Designing a nanobody against ribosomal protein L35Ae

The target is 50S ribosomal protein L35Ae from Nitrososphaerota, or possibly one domain of it. The binder is a 122-residue nanobody, and residues are numbered sequentially along each chain rather than by an antibody scheme.

Target sequence: MLRGFISSKRYKTSGKNKAVREYIVSFPGIDSVDKARLLIGKHVEYRDGDLKIKGSIIATHGVRGKVRVRFRKGLPGELDPTKVFLQLNGDLIRSLQLETPSS

Starting nanobody: EVQLVESGGGLVQPGGSLRLSCAASGFTGSIEHMGWFRQAPGQEREFVALINWGNGGTDYEDSAKGRFTISRDNAKNTVYLQMNSLKPEDTGVYFCAALIRDYSYGEADLYWGQGTQVTVSS

This is the structural model for those sequences.
Amino acid sequence: MLRGFISSKRYKTSGKNKAVREYIVSFPGIDSVDKARLLIGKHVEYRDGDLKIKGSIIATHGVRGKVRVRFRKGLPGELDPTKVFLQLNGDLIRSLQLETPSS
Amino acid sequence: EVQLVESGGGLVQPGGSLRLSCAASGFTGSIEHMGWFRQAPGQEREFVALINWGNGGTDYEDSAKGRFTISRDNAKNTVYLQMNSLKPEDTGVYFCAALIRDYSYGEADLYWGQGTQVTVSS
């Protein structure tokens, strides 16, 4: 399971409050566009105490492996940017080269 | 260029203690969080502890609670990890991590040190 970091705080959009659900997130070991593309469509969860808000990775962002995440609802105004979680299966972990070599 | 330099790793017996340090330099912005991850051979890099640079708030992975203490020295841009009651399962390379916001760019980036080896062996 990867613990991600919110890279950009949301600006409020002009419009009816429905846009305040997208955040830029960095994950450990995801440092390139090619790796970030493999995460598109994967589910994430913001978890802070009893608060759990589901979201999904909808696009890559920039060239350093950041991703854009859309949550089902807006995160708190005083969010903890270190509390985004991504569960990966073993095949994806290997494809992303997130493990050290065993030998 | 941003640099995170770890020190304090080593070989200890079970029940022993180590204190890790990590100094950040070369950034044009502000540290938002610093902390520690560890990686054992054949494993992914796992969260250990984080500290909020502004308010000093801390977060620990479950097995570190009560044994490890993260602290900071804001003037030196340095984070510390005091590790007590060390167990063989604590063995791994310990990486310093820093979330640093660039003033001109406005986004934060996650930076990593080169790692320091901690080995707990009986």
């Amino acid at each position: 399971m990867l613990r991600g970091f919110i890279s950009s705080k949301r600006y409020k959009t002009s419009g009816k409050n429905k846009a305040v659900r997208e955040y830029i997130v960095s994950f450990p070991g995801i440092d390139s566009v090619d790796k970030a593309r493999l995460l598109i469509g994967k589910h994430v969860e913001y978890r802070d105490g009893d608060l759990k808000i589901k979201g999904s990775i909808i696009a890559t962002h920039g060239v350093r492996g950041k991703v854009r995440v859309r949550f089902r609802k807006g995160l708190p105004g005083e969010l903890d940017p270190t509390k985004v979680f991504l569960q990966l299966n073993g095949d994806l972990i290997r494809s992303l080269q997130l493990e050290t070599p065993s030998s | 260029e941003v640099q995170l330099v770890e020190s304090g790793g080593g070989l200890v017996q079970p029940g022993g203690s180590l204190r890790l340090s990590c100094a950040a330099s070369g950034f044009t912005g502000s540290i938002e969080h610093m902390g520690w991850f560890r990686q054992a051979p054949g494993q992914e890099r796992e969260f250990v502890a984080l500290i909020n640079w502004g308010n000093g708030g801390t977060d620990y992975e479950d097995s570190a609670k009560g044994r490890f203490t993260i602290s900071r020295d804001n003037a030196k841009n340095t984070v510390y990890l005091q590790m007590n009651s060390l167990k063989p399962e604590d063995t791994g390379v310990y990486f310093c991590a820093a979330l640093i916001r660039d003033y001109s760019y406005g986004e934060a980036d996650l930076y990593w040190g080169q790692g320091t080896q901690v080995t707990v062996s009986s």

All the structures and binding effects described here are computed predictions, and none has been measured.

The site spans strands and neighboring loops of the target. At the start, binder Phe37, Leu50, Leu99 and Leu110 gather around target Phe5, while binder Trp112 rests against target Pro28. Binder Asp59 forms salt bridges with target Arg3 and Lys83, and binder Asp109 with target Arg64 and Lys66. Each mutant is built from, and compared with, the best design so far, called the parent sequence.

What do H33Y, Y105D and G106Q do together? In the binder's CDR1 loop, His33 lies against target Pro81 and Thr82. In CDR3, Tyr105 grazes target Lys66 and Gly106 has no lasting contact.

Prediction: Predicted affinity is about the same, and the parent sequence stays. Tyr33 keeps the histidine's partners, Asp105 makes no stable contact, and Gln106 only brushes target Ser8.

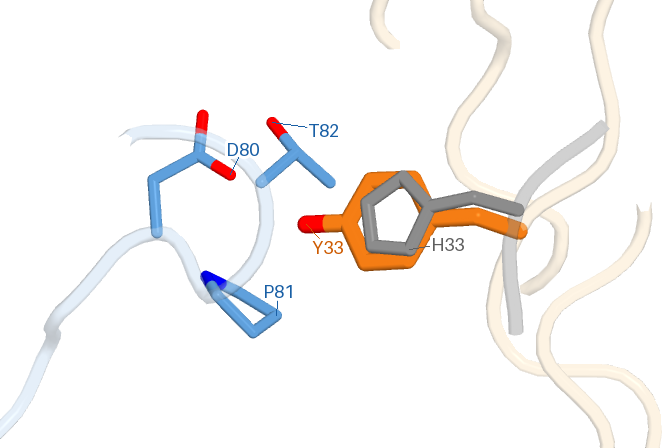
H33Y beside target Asp80, Pro81 and Thr82, with the old side chain gray, the new one orange and target residues blue. Each close-up shows one of several predicted models, with close polar atoms joined by dashes; a bond that most other predictions lack is treated as absent in the text.

What happens when L99Y accompanies G106Q? Both are in CDR3, where Leu99 sits against target Phe5 and Gly106 has no regular partner.

Prediction: This mutant is predicted to bind more tightly and becomes the parent sequence. Tyr99 retains target Phe5, reaches Pro81 and hydrogen bonds to the Ile6 backbone. The nanobody shifts, bringing its Glu44 against target Leu2 and Leu88, while its His33 loses target Pro81. Since Gln106 stays unengaged, tyrosine's larger ring and hydroxyl are the likelier explanation, though unproven.

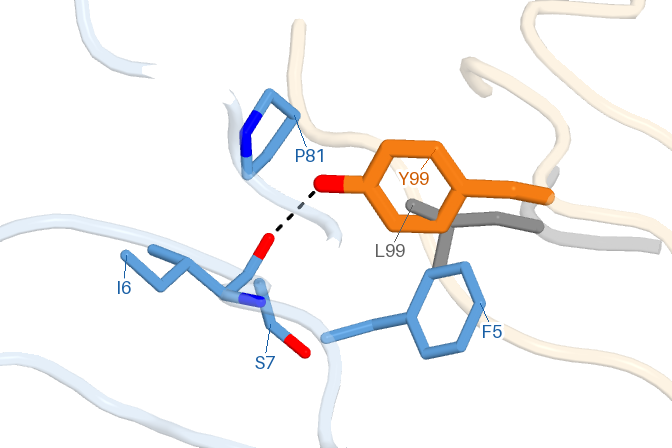
L99Y with target Phe5, Ile6, Ser7 and Pro81.

How do H33L, D109Q and L110R fare? Binder His33 touches target Thr82, while in CDR3, Asp109 pairs with target Lys66 and Leu110 leans on target Phe5.

Prediction: Predicted affinity falls sharply, and the mutations are dropped. No reliable binding arrangement emerges. Removing an acid beside a lysine and putting a charge into a hydrophobic cluster could both contribute.

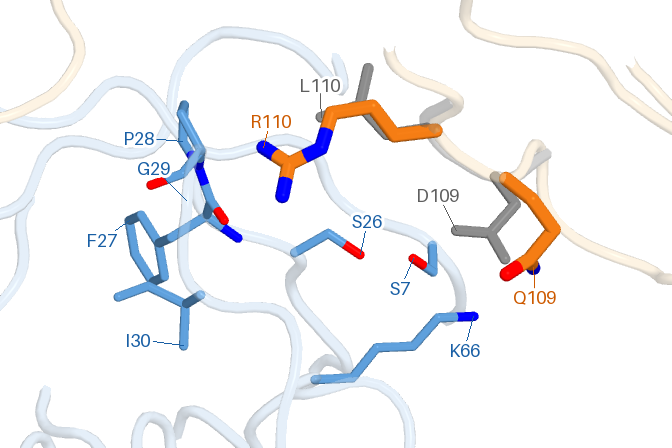
L110R and D109Q overlaid on the parent pose, near target Ser7, Ser26, Pro28 and Lys66.

What about Y99F, E107S and A108T, all in CDR3? Tyr99 contacts target Phe5, Ile6 and Pro81, Glu107 rests on target Ser8, and Ala108 skims target Ser7.

Prediction: Predicted binding is essentially unchanged, so the parent sequence stands. Phe99 loses the hydrogen bond but nestles against target Phe5, Ile6, Ser7 and Pro81. Thr108 bonds backbone to backbone with target Ser7, and Ser107 makes only glancing contact. The ring at position 99 may matter more than its hydroxyl.

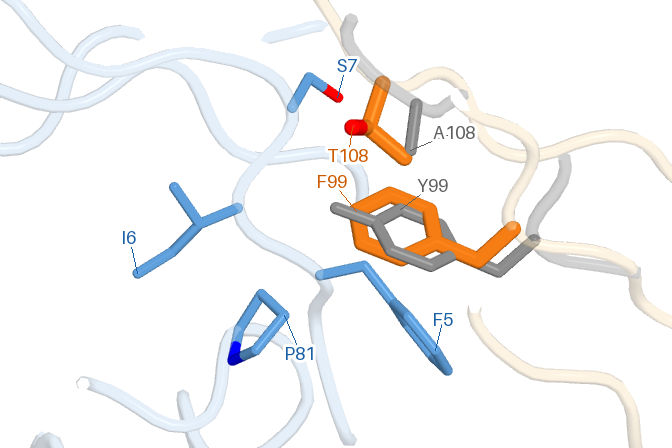
Y99F and A108T with target Phe5, Ile6, Ser7 and Pro81.

What is the effect of Y105D with Y111G? Neither CDR3 tyrosine has a persistent contact with the target.

Prediction: The predicted effect is strongly negative, and the mutant is set aside. Neither new residue engages the target, yet the pose shifts, and the contacts do not explain the loss. Y105D was tolerated in the first mutant, so suspicion falls on Gly111, which may loosen the base of CDR3.

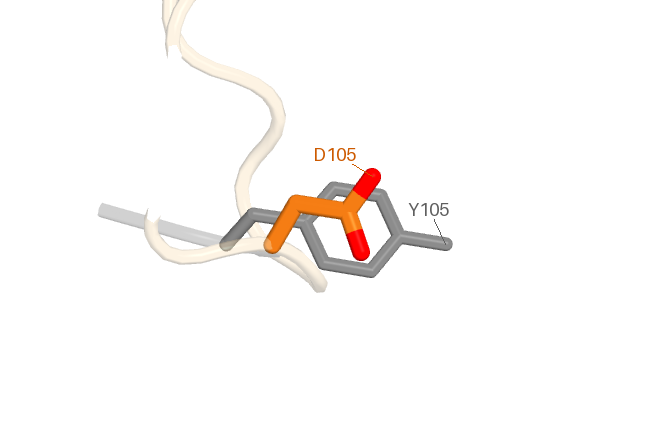
Y105D, with no target residue near enough to draw.

What follows from E107T, A108I and D109Y? In this CDR3 stretch, Glu107 meets target Ser8, Ala108 brushes target Ser7, and Asp109 bridges to target Lys66.

Prediction: Predicted binding is much weaker, leaving the parent sequence in place. The modelled complex is too uncertain to assign contacts. Loss of the salt bridge is again a plausible cause, as is the extra bulk.

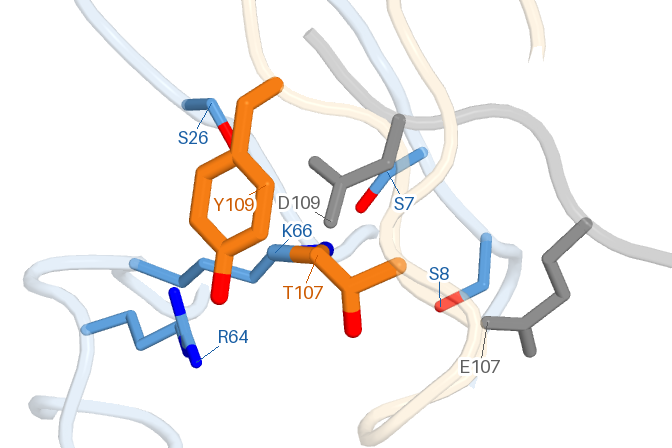
D109Y and E107T with target Ser7, Ser8, Ser26, Arg64 and Lys66.

How does the binder respond to H33L, L50Q and E107Q? His33 touches target Thr82, Leu50 in CDR2 spans target Phe5 and Thr82, and Glu107 lies against target Ser8.

Prediction: Predicted affinity is far lower, and nothing is kept. The nanobody finds no convincing placement. A polar glutamine may suit the face of target Phe5 poorly, although the other mutations could share the blame.

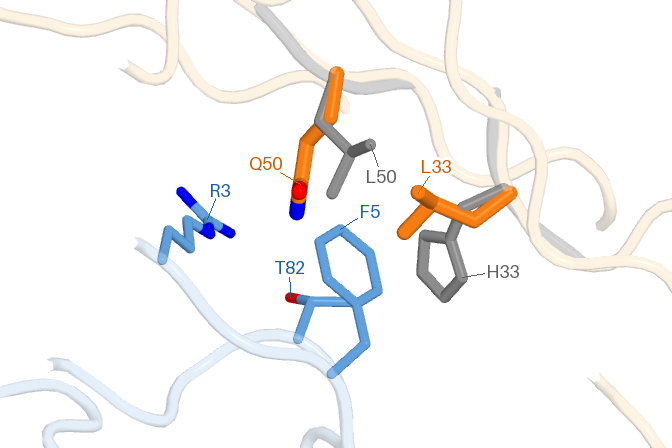
L50Q and H33L overlaid on the parent pose, with target Arg3, Phe5 and Thr82.

What do H33Y, G54S and Y105D bring? His33 contacts target Thr82, while Gly54 in CDR2 and Tyr105 in CDR3 have no settled partners.

Prediction: Predicted affinity rises, and all three mutations enter the parent sequence. Tyr33 covers target Pro81 as well as Thr82, while Ser54 and Asp105 remain unengaged. Aromatic rings often stack well on proline, which may help here. However, H33Y and Y105D brought no gain in the first mutant, so Ser54 or the context, now including Tyr99, may matter.

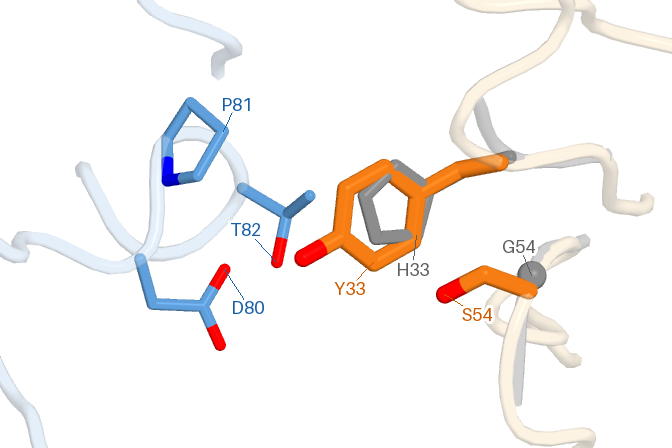
H33Y and G54S with target Asp80, Pro81 and Thr82.

What if CDR3 takes Y99E, A108T and L110S? Tyr99 and Leu110 both press on target Phe5, with Tyr99 also reaching target Ile6 and Pro81. Ala108 grazes target Ser7.

Prediction: The mutant is predicted to bind far more weakly and is discarded. In a shifted pose, Glu99 and Ser110 hydrogen bond to target Ser26, and the Thr108 backbone to target Ser7 and Lys66. Glu99 still touches target Phe5, but the new polar bonds apparently cannot replace the lost hydrophobic packing.

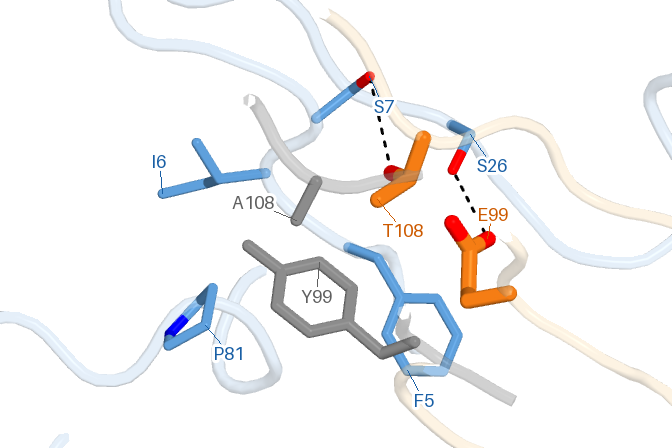
Y99E and A108T with target Phe5, Ile6, Ser7, Ser26 and Pro81.

Where do L50K, D59S and Y99E lead? Leu50 and Tyr99 flank target Phe5, and Asp59 in CDR2 pairs with target Arg3 and Lys83.

Prediction: Predicted affinity falls steeply, and the parent sequence is retained. There is no dependable pose to inspect. Likely causes are the charges placed around target Phe5 and the removal of an acid facing basic residues.

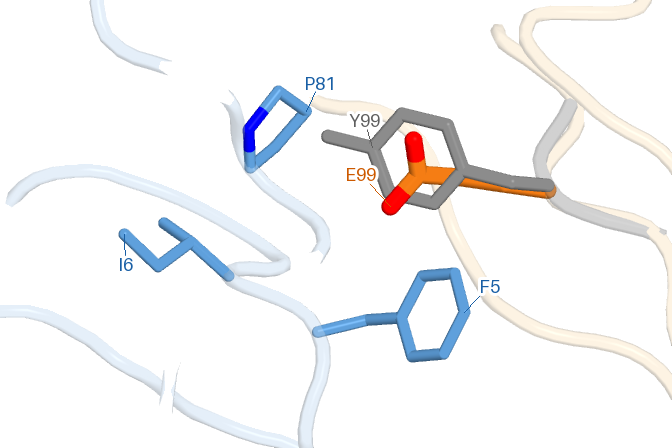
Y99E overlaid on the parent pose, with target Phe5, Ile6 and Pro81.

How do Y33A and E107Q play out? Tyr33 covers target Pro81 and Thr82, while Glu107 lightly touches target Ser7 and Ser8.

Prediction: The predicted effect is large and negative, so neither is kept. Ala33 only skims target Phe5 and Thr82, and Gln107 hydrogen bonds to target Lys66. The nanobody moves, and its Phe37 loses target Phe5. Alanine may be too small to support the earlier arrangement, though the lost charge could also count.

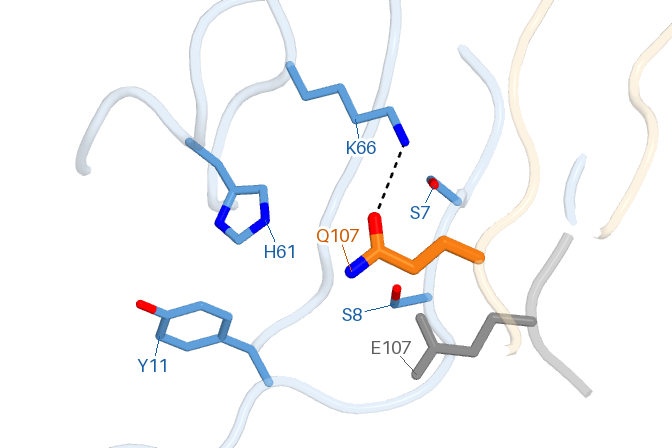
E107Q with target Ser7, Ser8, Tyr11, His61 and Lys66.

What comes of L50Y, D109W and L110M? Both binder leucines contact target Phe5, and Asp109 pairs with target Lys66.

Prediction: Predicted binding is far weaker, and the parent sequence carries on. No trustworthy complex is obtained. The larger side chains may crowd the site, and tryptophan cannot supply the salt bridge.

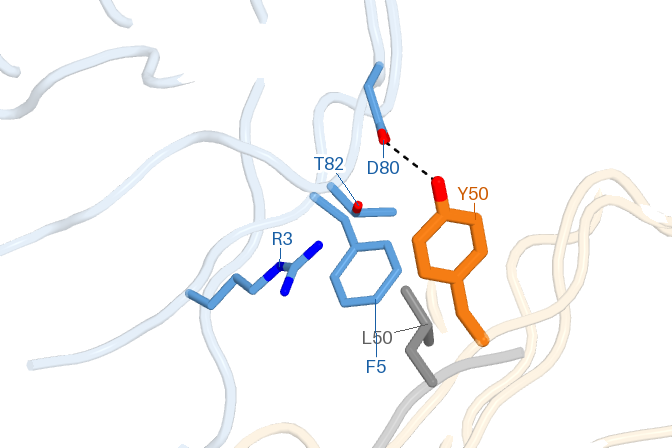
L50Y with target Arg3, Phe5, Asp80 and Thr82.

What changes with G57K, Y99F and D102S? Gly57 in CDR2 and Asp102 in CDR3 lack stable contacts, while Tyr99 meets target Phe5, Pro81 and the Ile6 backbone.

Prediction: Predicted affinity holds roughly level, and the mutant is not adopted. Phe99 lies against target Phe5, Ile6 and Ser7, and the other new residues stay unengaged. The framework shifts, giving up target Met1, Leu2 and Leu88 for Leu98 and Thr100. Again, phenylalanine seems an adequate substitute.

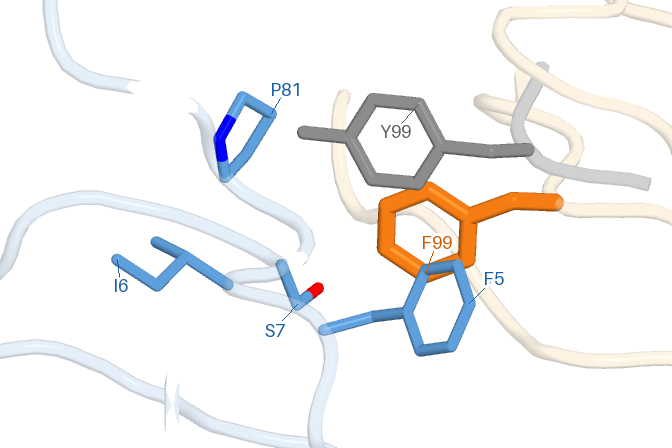
Y99F with target Phe5, Ile6, Ser7 and Pro81.

What results from Y33T, E107K and D109A? Tyr33 rests on target Pro81 and Thr82, Glu107 brushes target Ser7 and Ser8, and Asp109 bridges to target Lys66.

Prediction: Predicted affinity is much lower, and the mutations are left behind. The binding geometry is unresolved. Making CDR3 more positive near a target lysine is probably unfavorable, and losing the ring at position 33 may add to the cost.

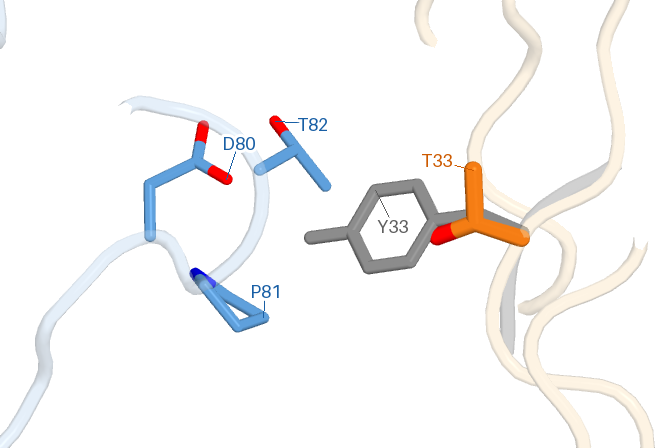
Y33T overlaid on the parent pose, with target Asp80, Pro81 and Thr82.

How about S30R, R101S and Q106S? Ser30 in CDR1 and Arg101 and Gln106 in CDR3 have no sustained contact with the target.

Prediction: Predicted binding is stronger, and this becomes the parent sequence. Ser106 bonds backbone to backbone with target Lys9, which Ser101 also grazes, while Arg30 has no partner. Binder Glu32 and Asp105 now form salt bridges with that same lysine. Removing the bulky, positive Arg101 may let it approach these acids, but no mutant isolates that change.

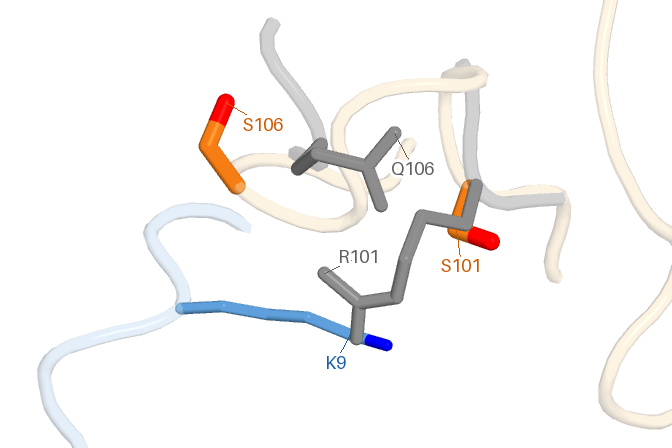
Q106S and R101S with target Lys9.

What do Y33M, L50I and D59E do? Tyr33 now touches target Thr82, Leu50 contacts target Phe5 and Thr82, and Asp59 pairs with target Arg3.

Prediction: Predicted affinity falls a long way, and the parent sequence stays. Met33 and Ile50 keep the same partners, and Glu59 bridges to target Arg3 and Lys83. The contacts do not account for the drop, though side-chain shape might.

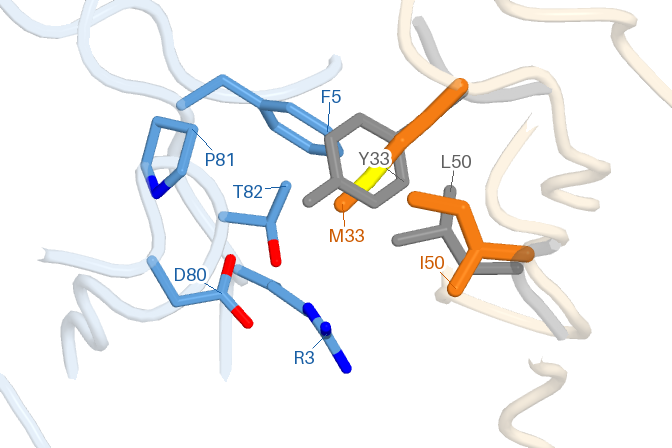
L50I and Y33M with target Arg3, Phe5, Asp80, Pro81 and Thr82.

The best design overall carries S30R, H33Y, G54S, L99Y, R101S, Y105D and G106S, the last by way of glutamine. It is predicted to bind far more tightly than the starting nanobody, and its interface is modelled with confidence.

Final nanobody: EVQLVESGGGLVQPGGSLRLSCAASGFTGRIEYMGWFRQAPGQEREFVALINWSNGGTDYEDSAKGRFTISRDNAKNTVYLQMNSLKPEDTGVYFCAAYISDYSDSEADLYWGQGTQVTVSS

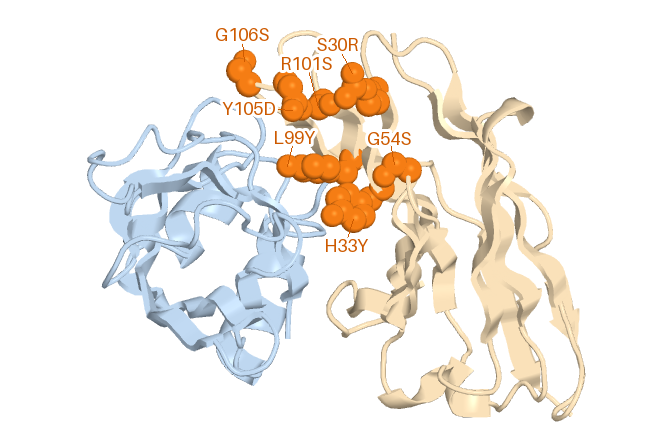
The final complex, with the target pale blue, the binder pale orange and side chains that differ from the start as orange spheres.

Against this target, the predictions favor a hydrophobic cluster around Phe5, made from binder Phe37, Leu50, Leu110 and an aromatic residue at 99, either tyrosine or phenylalanine. Beside it, they favor a ring at binder position 33 against target Thr82, and the best design keeps binder Trp112 on target Pro28.

Around that core, they favor acids facing the target's basic residues: binder Asp59 for target Arg3, binder Asp109 for target Lys66, and binder Glu32 and Asp105 for target Lys9. Small residues suit the CDR3 stretch nearby, where binder Ser106 and Ala108 bond to the target backbone.

The predictions argue against polar or charged replacements around target Phe5, removing binder Asp109, losing the ring at 33 and placing glycine at 111. Even mild substitutions at 33, 50 and 59 are costly when combined. Because every mutant carries several mutations, each of these preferences is an inference from the overall pattern.